Replacement trials in a minibinder against germin-like protein

Target, germin-like protein: MARVDIAANGLVPPHSHPRASELTILIKGSLLVGFVDTTNRLYTQRLRAGDCFVFPKGLIHFLYNTDIVDAALAVSGLSSQNPGAQISSMATFTSKPSMPDEVLKKGFKVNGQDVMRIRRNLGG

Starting binder: SKVFIEDGDISLYIGIEVYENDDYITFDLYLKNKDGDKKTVRIETRLNEALFVRLPKDSLFFEVQ

All structures and binding changes were computed predictions, and none was measured.

1. G15L/V18I/R54L was made in the starting binder, the first template. Gly15 had grazed target Met1, Val18 had rested on target Ser79, and Arg54 had formed a salt bridge with target Asp51 beside target Arg48. Predicted affinity was sharply down. Ile18 reached target Gly77, Leu78 and Ser79, but Leu54 hardly met target Asp51. Binder Asp7 also lost its bridge to target Arg3, and binder Leu55 its backbone hydrogen bond to target Gly50. Removing the charge at position 54 may have loosened the neighbouring strand pairing.

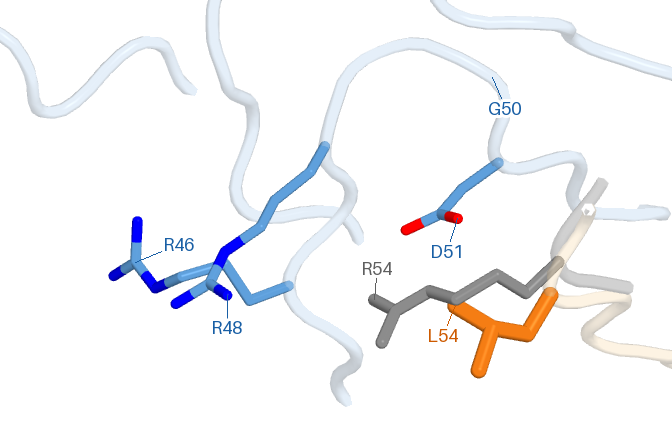
R54L near target Arg46, Arg48, Gly50 and Asp51, with the old side chain gray, the new one orange and target residues blue. Only one of the repeated predictions is pictured each time, with dashes for its possible hydrogen bonds; only those that persist from model to model count as bonds in the text.

2. N48G/F52Y replaced Asn48, which had brushed target Pro56 and Lys57, and Phe52, which had lain against target Gln45, Leu47, Asp51 and Phe53. The variant was predicted to bind about as tightly as the template and was not retained. Tyr52 kept those contacts and added a hydrogen bond to target Asp51, suggesting that the ring mattered more than the hydroxyl.

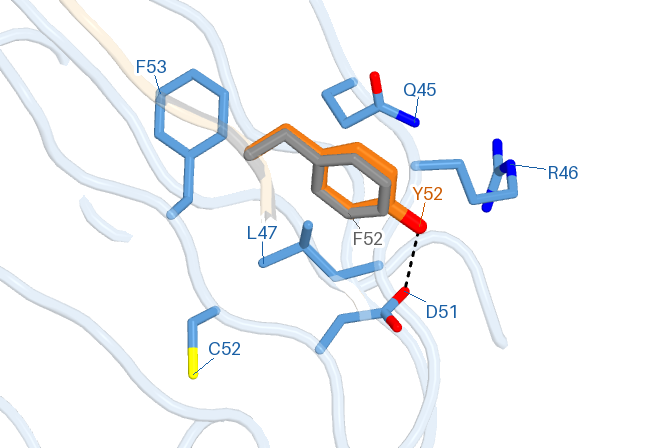
F52Y among target Gln45, Leu47, Asp51 and Phe53.

3. L12A/F52I replaced the same ring along with Leu12, which had lightly touched target Ile27. With this pair, affinity was expected to fall steeply. Ala12 made no stable contact, and Ile52 kept target Gln45 and Phe53 but lost Leu47 and Asp51. A branched side chain probably covered this patch less well than a ring, although L12A may have contributed.

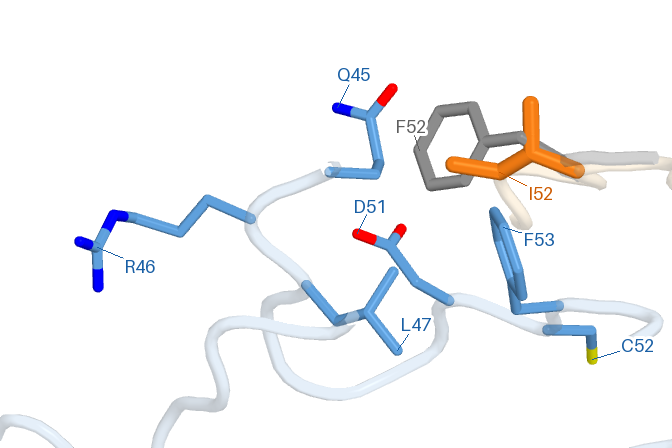
F52I among target Gln45, Leu47, Asp51 and Phe53.

4. E49K/L51K changed loop residue Glu49, which had skimmed target Val54 and Pro56, and fifth-strand Leu51, which had rested on target Val54 and shared a backbone hydrogen bond with it. Computed affinity was up, and the variant became the template. Both lysines kept their predecessors' contacts and formed no new salt bridge. The binder became more positive, but the contacts did not explain the gain.

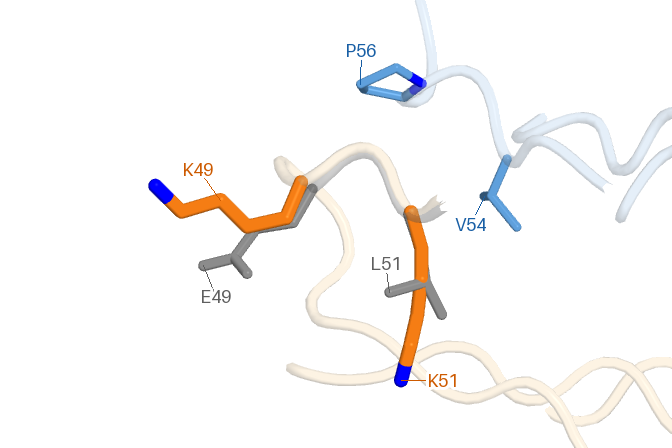
E49K/L51K beside target Val54 and Pro56.

5. D22E/A50G altered two loops. Asp22 had made no lasting target contact, whereas Ala50 had nestled against target Phe35, Phe53 and Pro56. Modelled binding was about as tight as before, and the template stood. Glu22 remained uninvolved, and Gly50 only grazed target Phe35, Val54 and Pro56, so the alanine methyl appeared dispensable.

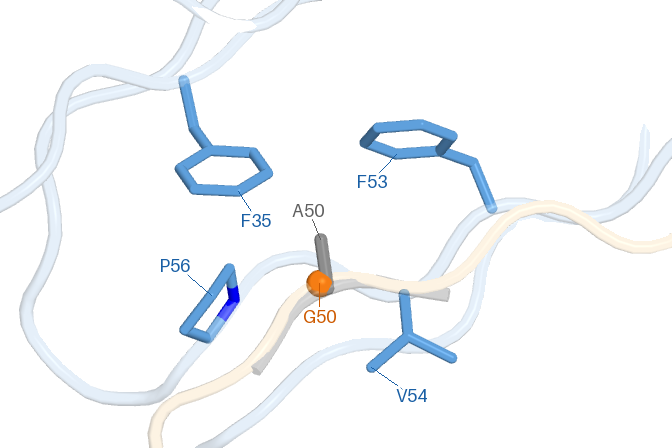
A50G near target Phe35, Phe53, Val54 and Pro56.

6. I14W/A50M/R54M replaced second-strand Ile14, which had contacted target Ile27 and Val75, together with Ala50 by the target's phenylalanines and Arg54, the partner of target Asp51. A binder carrying all three was expected to lose much of its affinity. It could not be placed reliably, leaving its contacts unknown. Crowding at positions 14 and 50 and loss of the salt bridge were all plausible causes.

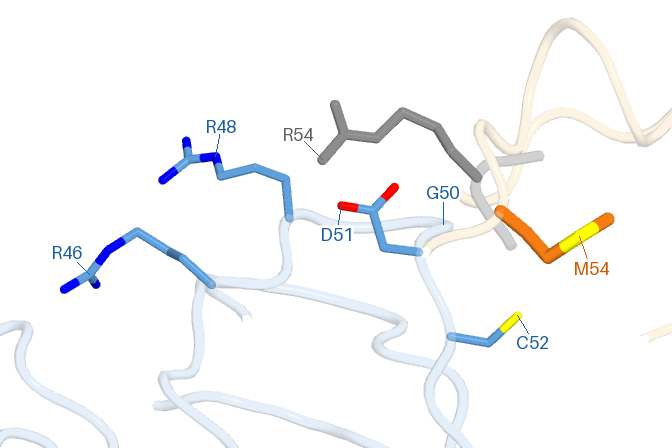
R54M with target Arg46, Arg48 and Asp51.

7. A50K/K51W/R54Y changed Ala50, Lys51 and Arg54, whose target partners had included Phe35, Val54 and Asp51, respectively. Predicted affinity was far down. Lys50 and Tyr54 had no stable contacts, while Trp51 lost the backbone bond to target Val54 and lay against target Phe35, Tyr43 and Pro56. The new side chains seemed to have displaced the fifth strand.

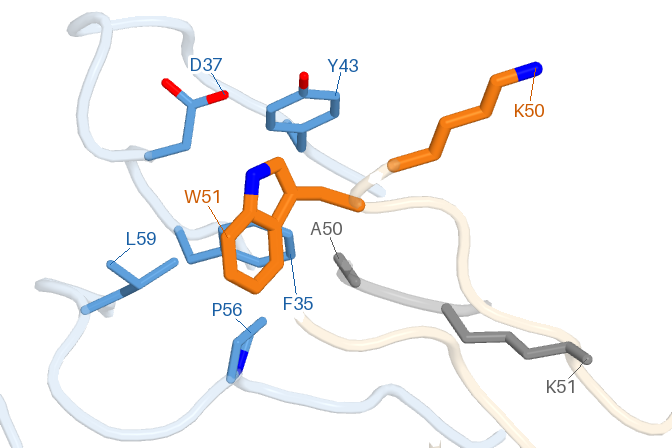
A50K/K51W near target Phe35, Tyr43 and Pro56, with the old binder laid onto the new pose.

8. L29K/A50T replaced third-strand Leu29, which had leaned on target Ile25, and Ala50, which had adjoined target Phe35, Phe53 and Pro56. The variant was predicted to bind far less tightly than the template. No dependable binding geometry emerged. Lysine may have brought charge into a nonpolar contact, or branched threonine may have been too large for its site.

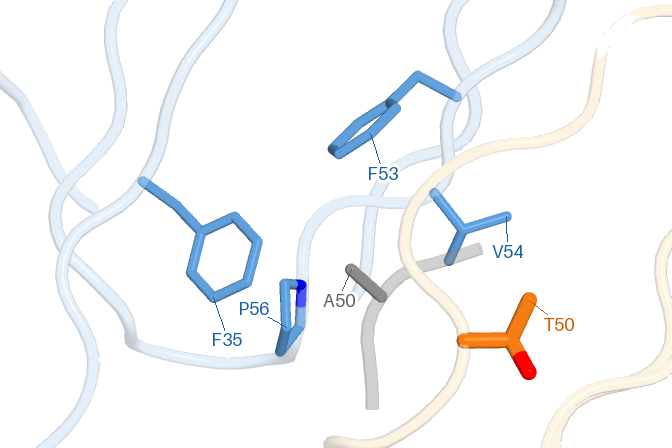
A50T near target Phe35, Phe53 and Pro56, with the variant laid onto the earlier design's pose.

9. E20Y/L47F/K51Q removed Glu20, which had formed a salt bridge from the second strand to target Lys57. Binder Leu47 had brushed target Ser21 and Lys57, and Lys51 had paired with target Val54. With these replacements, affinity was expected to fall. Gln51 preserved the pairing and Phe47 gained packing and a backbone hydrogen bond with target Lys57, but Tyr20 merely grazed target Ser79. The lost charge pair may have outweighed the additions.

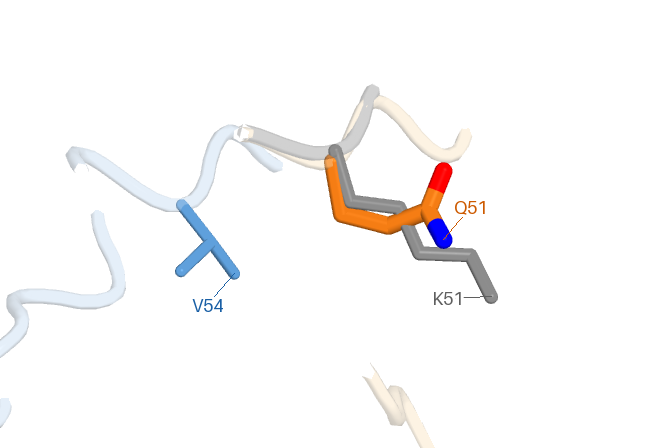
K51Q beside target Val54.

10. E20F/R54Q replaced Glu20 and Arg54, the salt-bridge partners of target Lys57 and Asp51. Computed affinity was steeply down. The modelled complex was too uncertain for contacts to be assigned. Neither new side chain could form a charge pair, which probably contributed, although their effects were not separable.

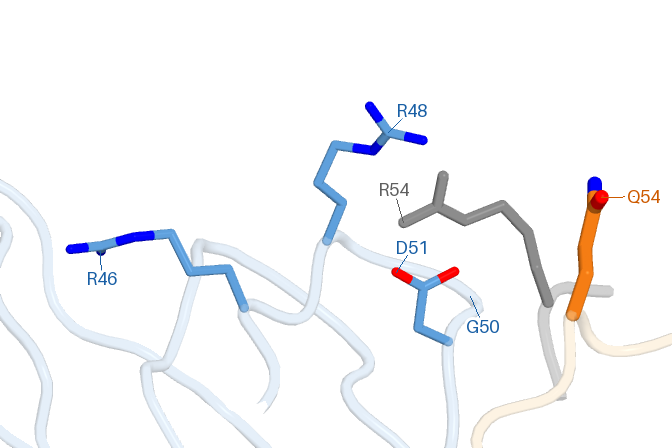
R54Q with target Arg46, Arg48, Gly50 and Asp51.

11. K49R/F52M changed Lys49, at the fringe of target Val54 and Pro56, and Phe52, which had covered target Gln45, Leu47, Asp51 and Phe53. The variant was predicted to bind less tightly than the template. Arg49 stayed peripheral, and Met52 kept every contact except target Leu47. Isoleucine had also lost that contact, again suggesting a preference for an aromatic ring.

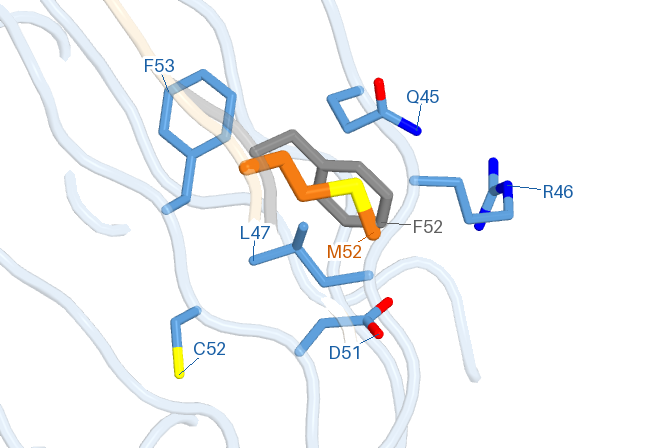
F52M among target Gln45, Leu47, Asp51 and Phe53.

12. I10T/G15P/E20K lay in the second strand, where Ile10 had contacted target Ile27 and Lys28, Gly15 had skimmed target Met1, and Glu20 had bridged to target Lys57. A binder bearing this set was expected to suffer a large fall in affinity. Thr10 and Pro15 made no persistent contacts, Lys20 only brushed target Ser79, and binder Asp7 lost its bridge to target Lys28. Reduced nonpolar packing, strand distortion by proline and charge reversal could each have contributed.

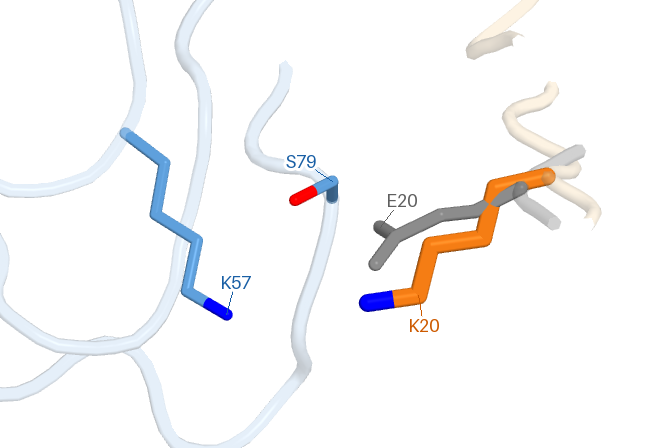
E20K near target Lys57 and Ser79.

13. D7A/L55Y replaced first-strand Asp7, which had bridged to target Arg3 and Lys28 and touched target Leu73, and loop residue Leu55, which had rested on target Gly50 and Cys52. Predicted affinity was flat, and the template was kept. Ala7 lost both bridges, while Tyr55 retained the backbone bond to target Gly50 and the contact with target Cys52. Binder Phe61 gained contacts with target Ile27, Ala49 and Gly50, as binder Ile10, Ile14 and Ile16 shed some packing. Either the bridges contributed little or the rearrangement offset their loss.

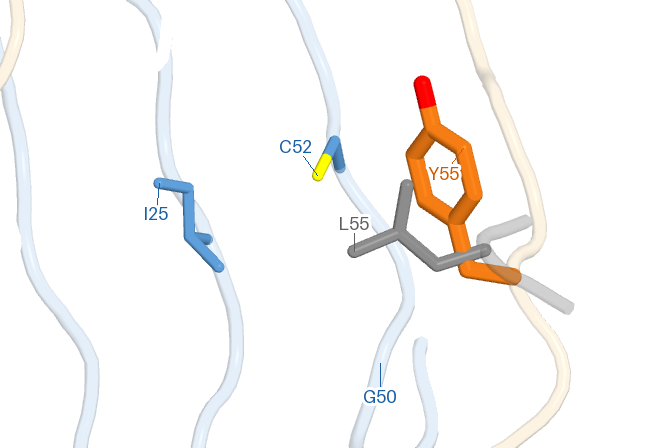
L55Y beside target Ile25, Gly50 and Cys52.

14. V3I/L47Q/N48G changed first-strand Val3, which had lain against target Met1, and two loop residues. Binder Leu47 had grazed target Ser21 and Lys57, and Asn48 had grazed target Pro56. The variant was predicted to bind more tightly than the template and succeeded it. Ile3 reached target Arg3 and Val75 as well as Met1, whereas Gln47 and Gly48 made only marginal contact. The broader packing of isoleucine was a likely cause, but it was not isolated from the loop changes.

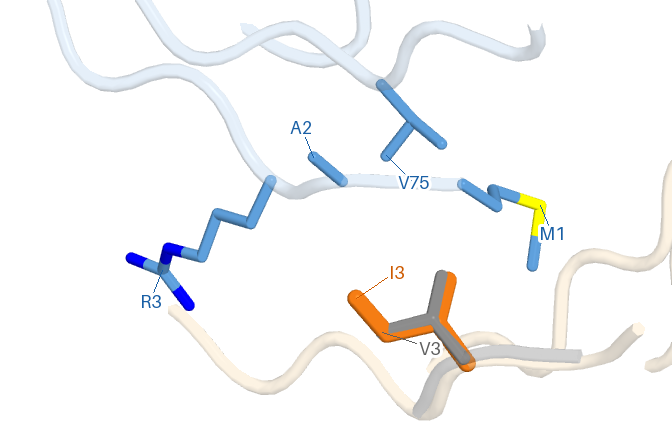
V3I among target Met1, Ala2, Arg3 and Val75.

15. D7K/L55I again replaced Asp7, the partner of target Arg3 and Lys28, and Leu55, which had lain on target Gly50 and Cys52. With both in place, affinity was expected to hold steady, and neither was carried forward. Ile55 preserved the packing and backbone bond. Lys7 still touched target Leu73 but lost both bridges and sat near the like-charged target Arg3. Together with trial 13, this suggested that those bridges added little, perhaps because water competed for the charges.

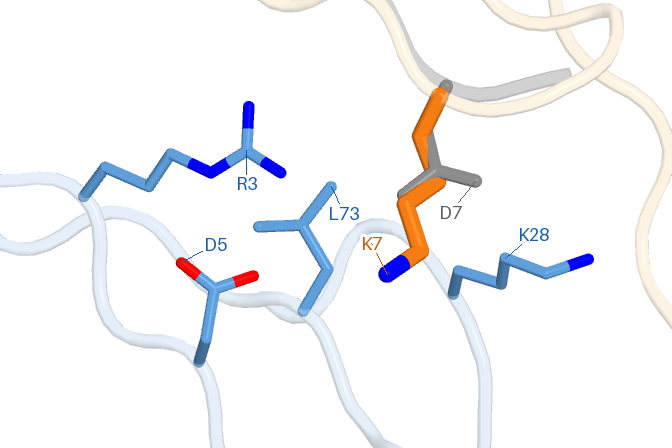
D7K near target Arg3, Asp5, Lys28 and Leu73.

16. K2E/S11K/I25V spanned the first three strands. Lys2 had brushed target Met1, Ser11 had lacked a stable contact, and binder Ile25 had skimmed target Ser21 and Ser79. Computed affinity was essentially level, leaving the template unchanged. Val25 settled against target Ser21, while Glu2 and Lys11 remained peripheral, which probably explained the tolerance of their new charges.

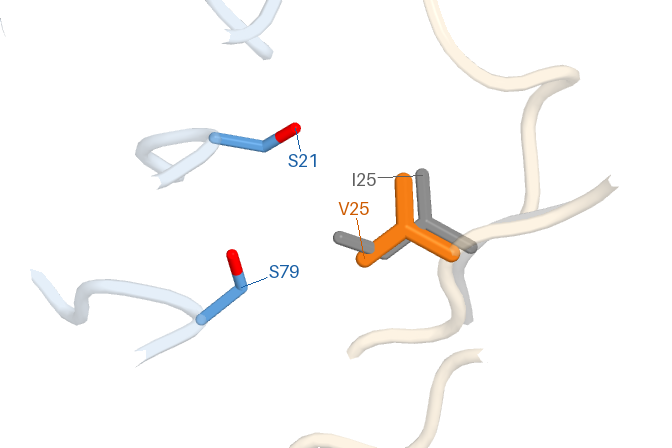
I25V near target Ser21 and Ser79.

The best design came from trial 14 and carried V3I/L47Q/N48G/E49K/L51K. Its interface was modelled with confidence, and it was predicted to bind more tightly than the starting binder.

Final binder: SKIFIEDGDISLYIGIEVYENDDYITFDLYLKNKDGDKKTVRIETRQGKAKFVRLPKDSLFFEVQ

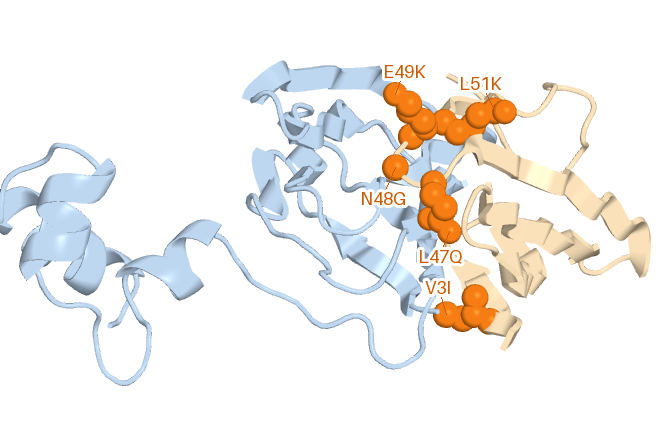
The final complex, with the target pale blue, the binder pale orange and side chains that differ from the start as orange spheres.

Overall, the predictions favored a binder whose residues 51, 53 and 55 paired through the backbone with target Val54, Cys52 and Gly50. Alongside, a nonpolar face of binder Ile3, Ile5, Ile10, Ile14, Ile16, Phe27, Leu29 and Ile43 covered target Met1, Leu23, Ile25, Ile27 and Val75. Because replacements always came in groups, individual preferences remained inferences: an aromatic ring at binder position 52, alanine or glycine at 50, arginine at 54 facing target Asp51, and glutamate at 20 facing target Lys57. Lysines at 49 and 51 accompanied one predicted gain, and binder Ile3, Gln47 and Gly48 the other, while positions 7 and 55 tolerated varied side chains. The predictions disfavored designs that enlarged Ala50, removed the ring at 52, gave up the salt bridge at 20 or 54, put leucine or proline at 15, or brought polar side chains into the nonpolar face.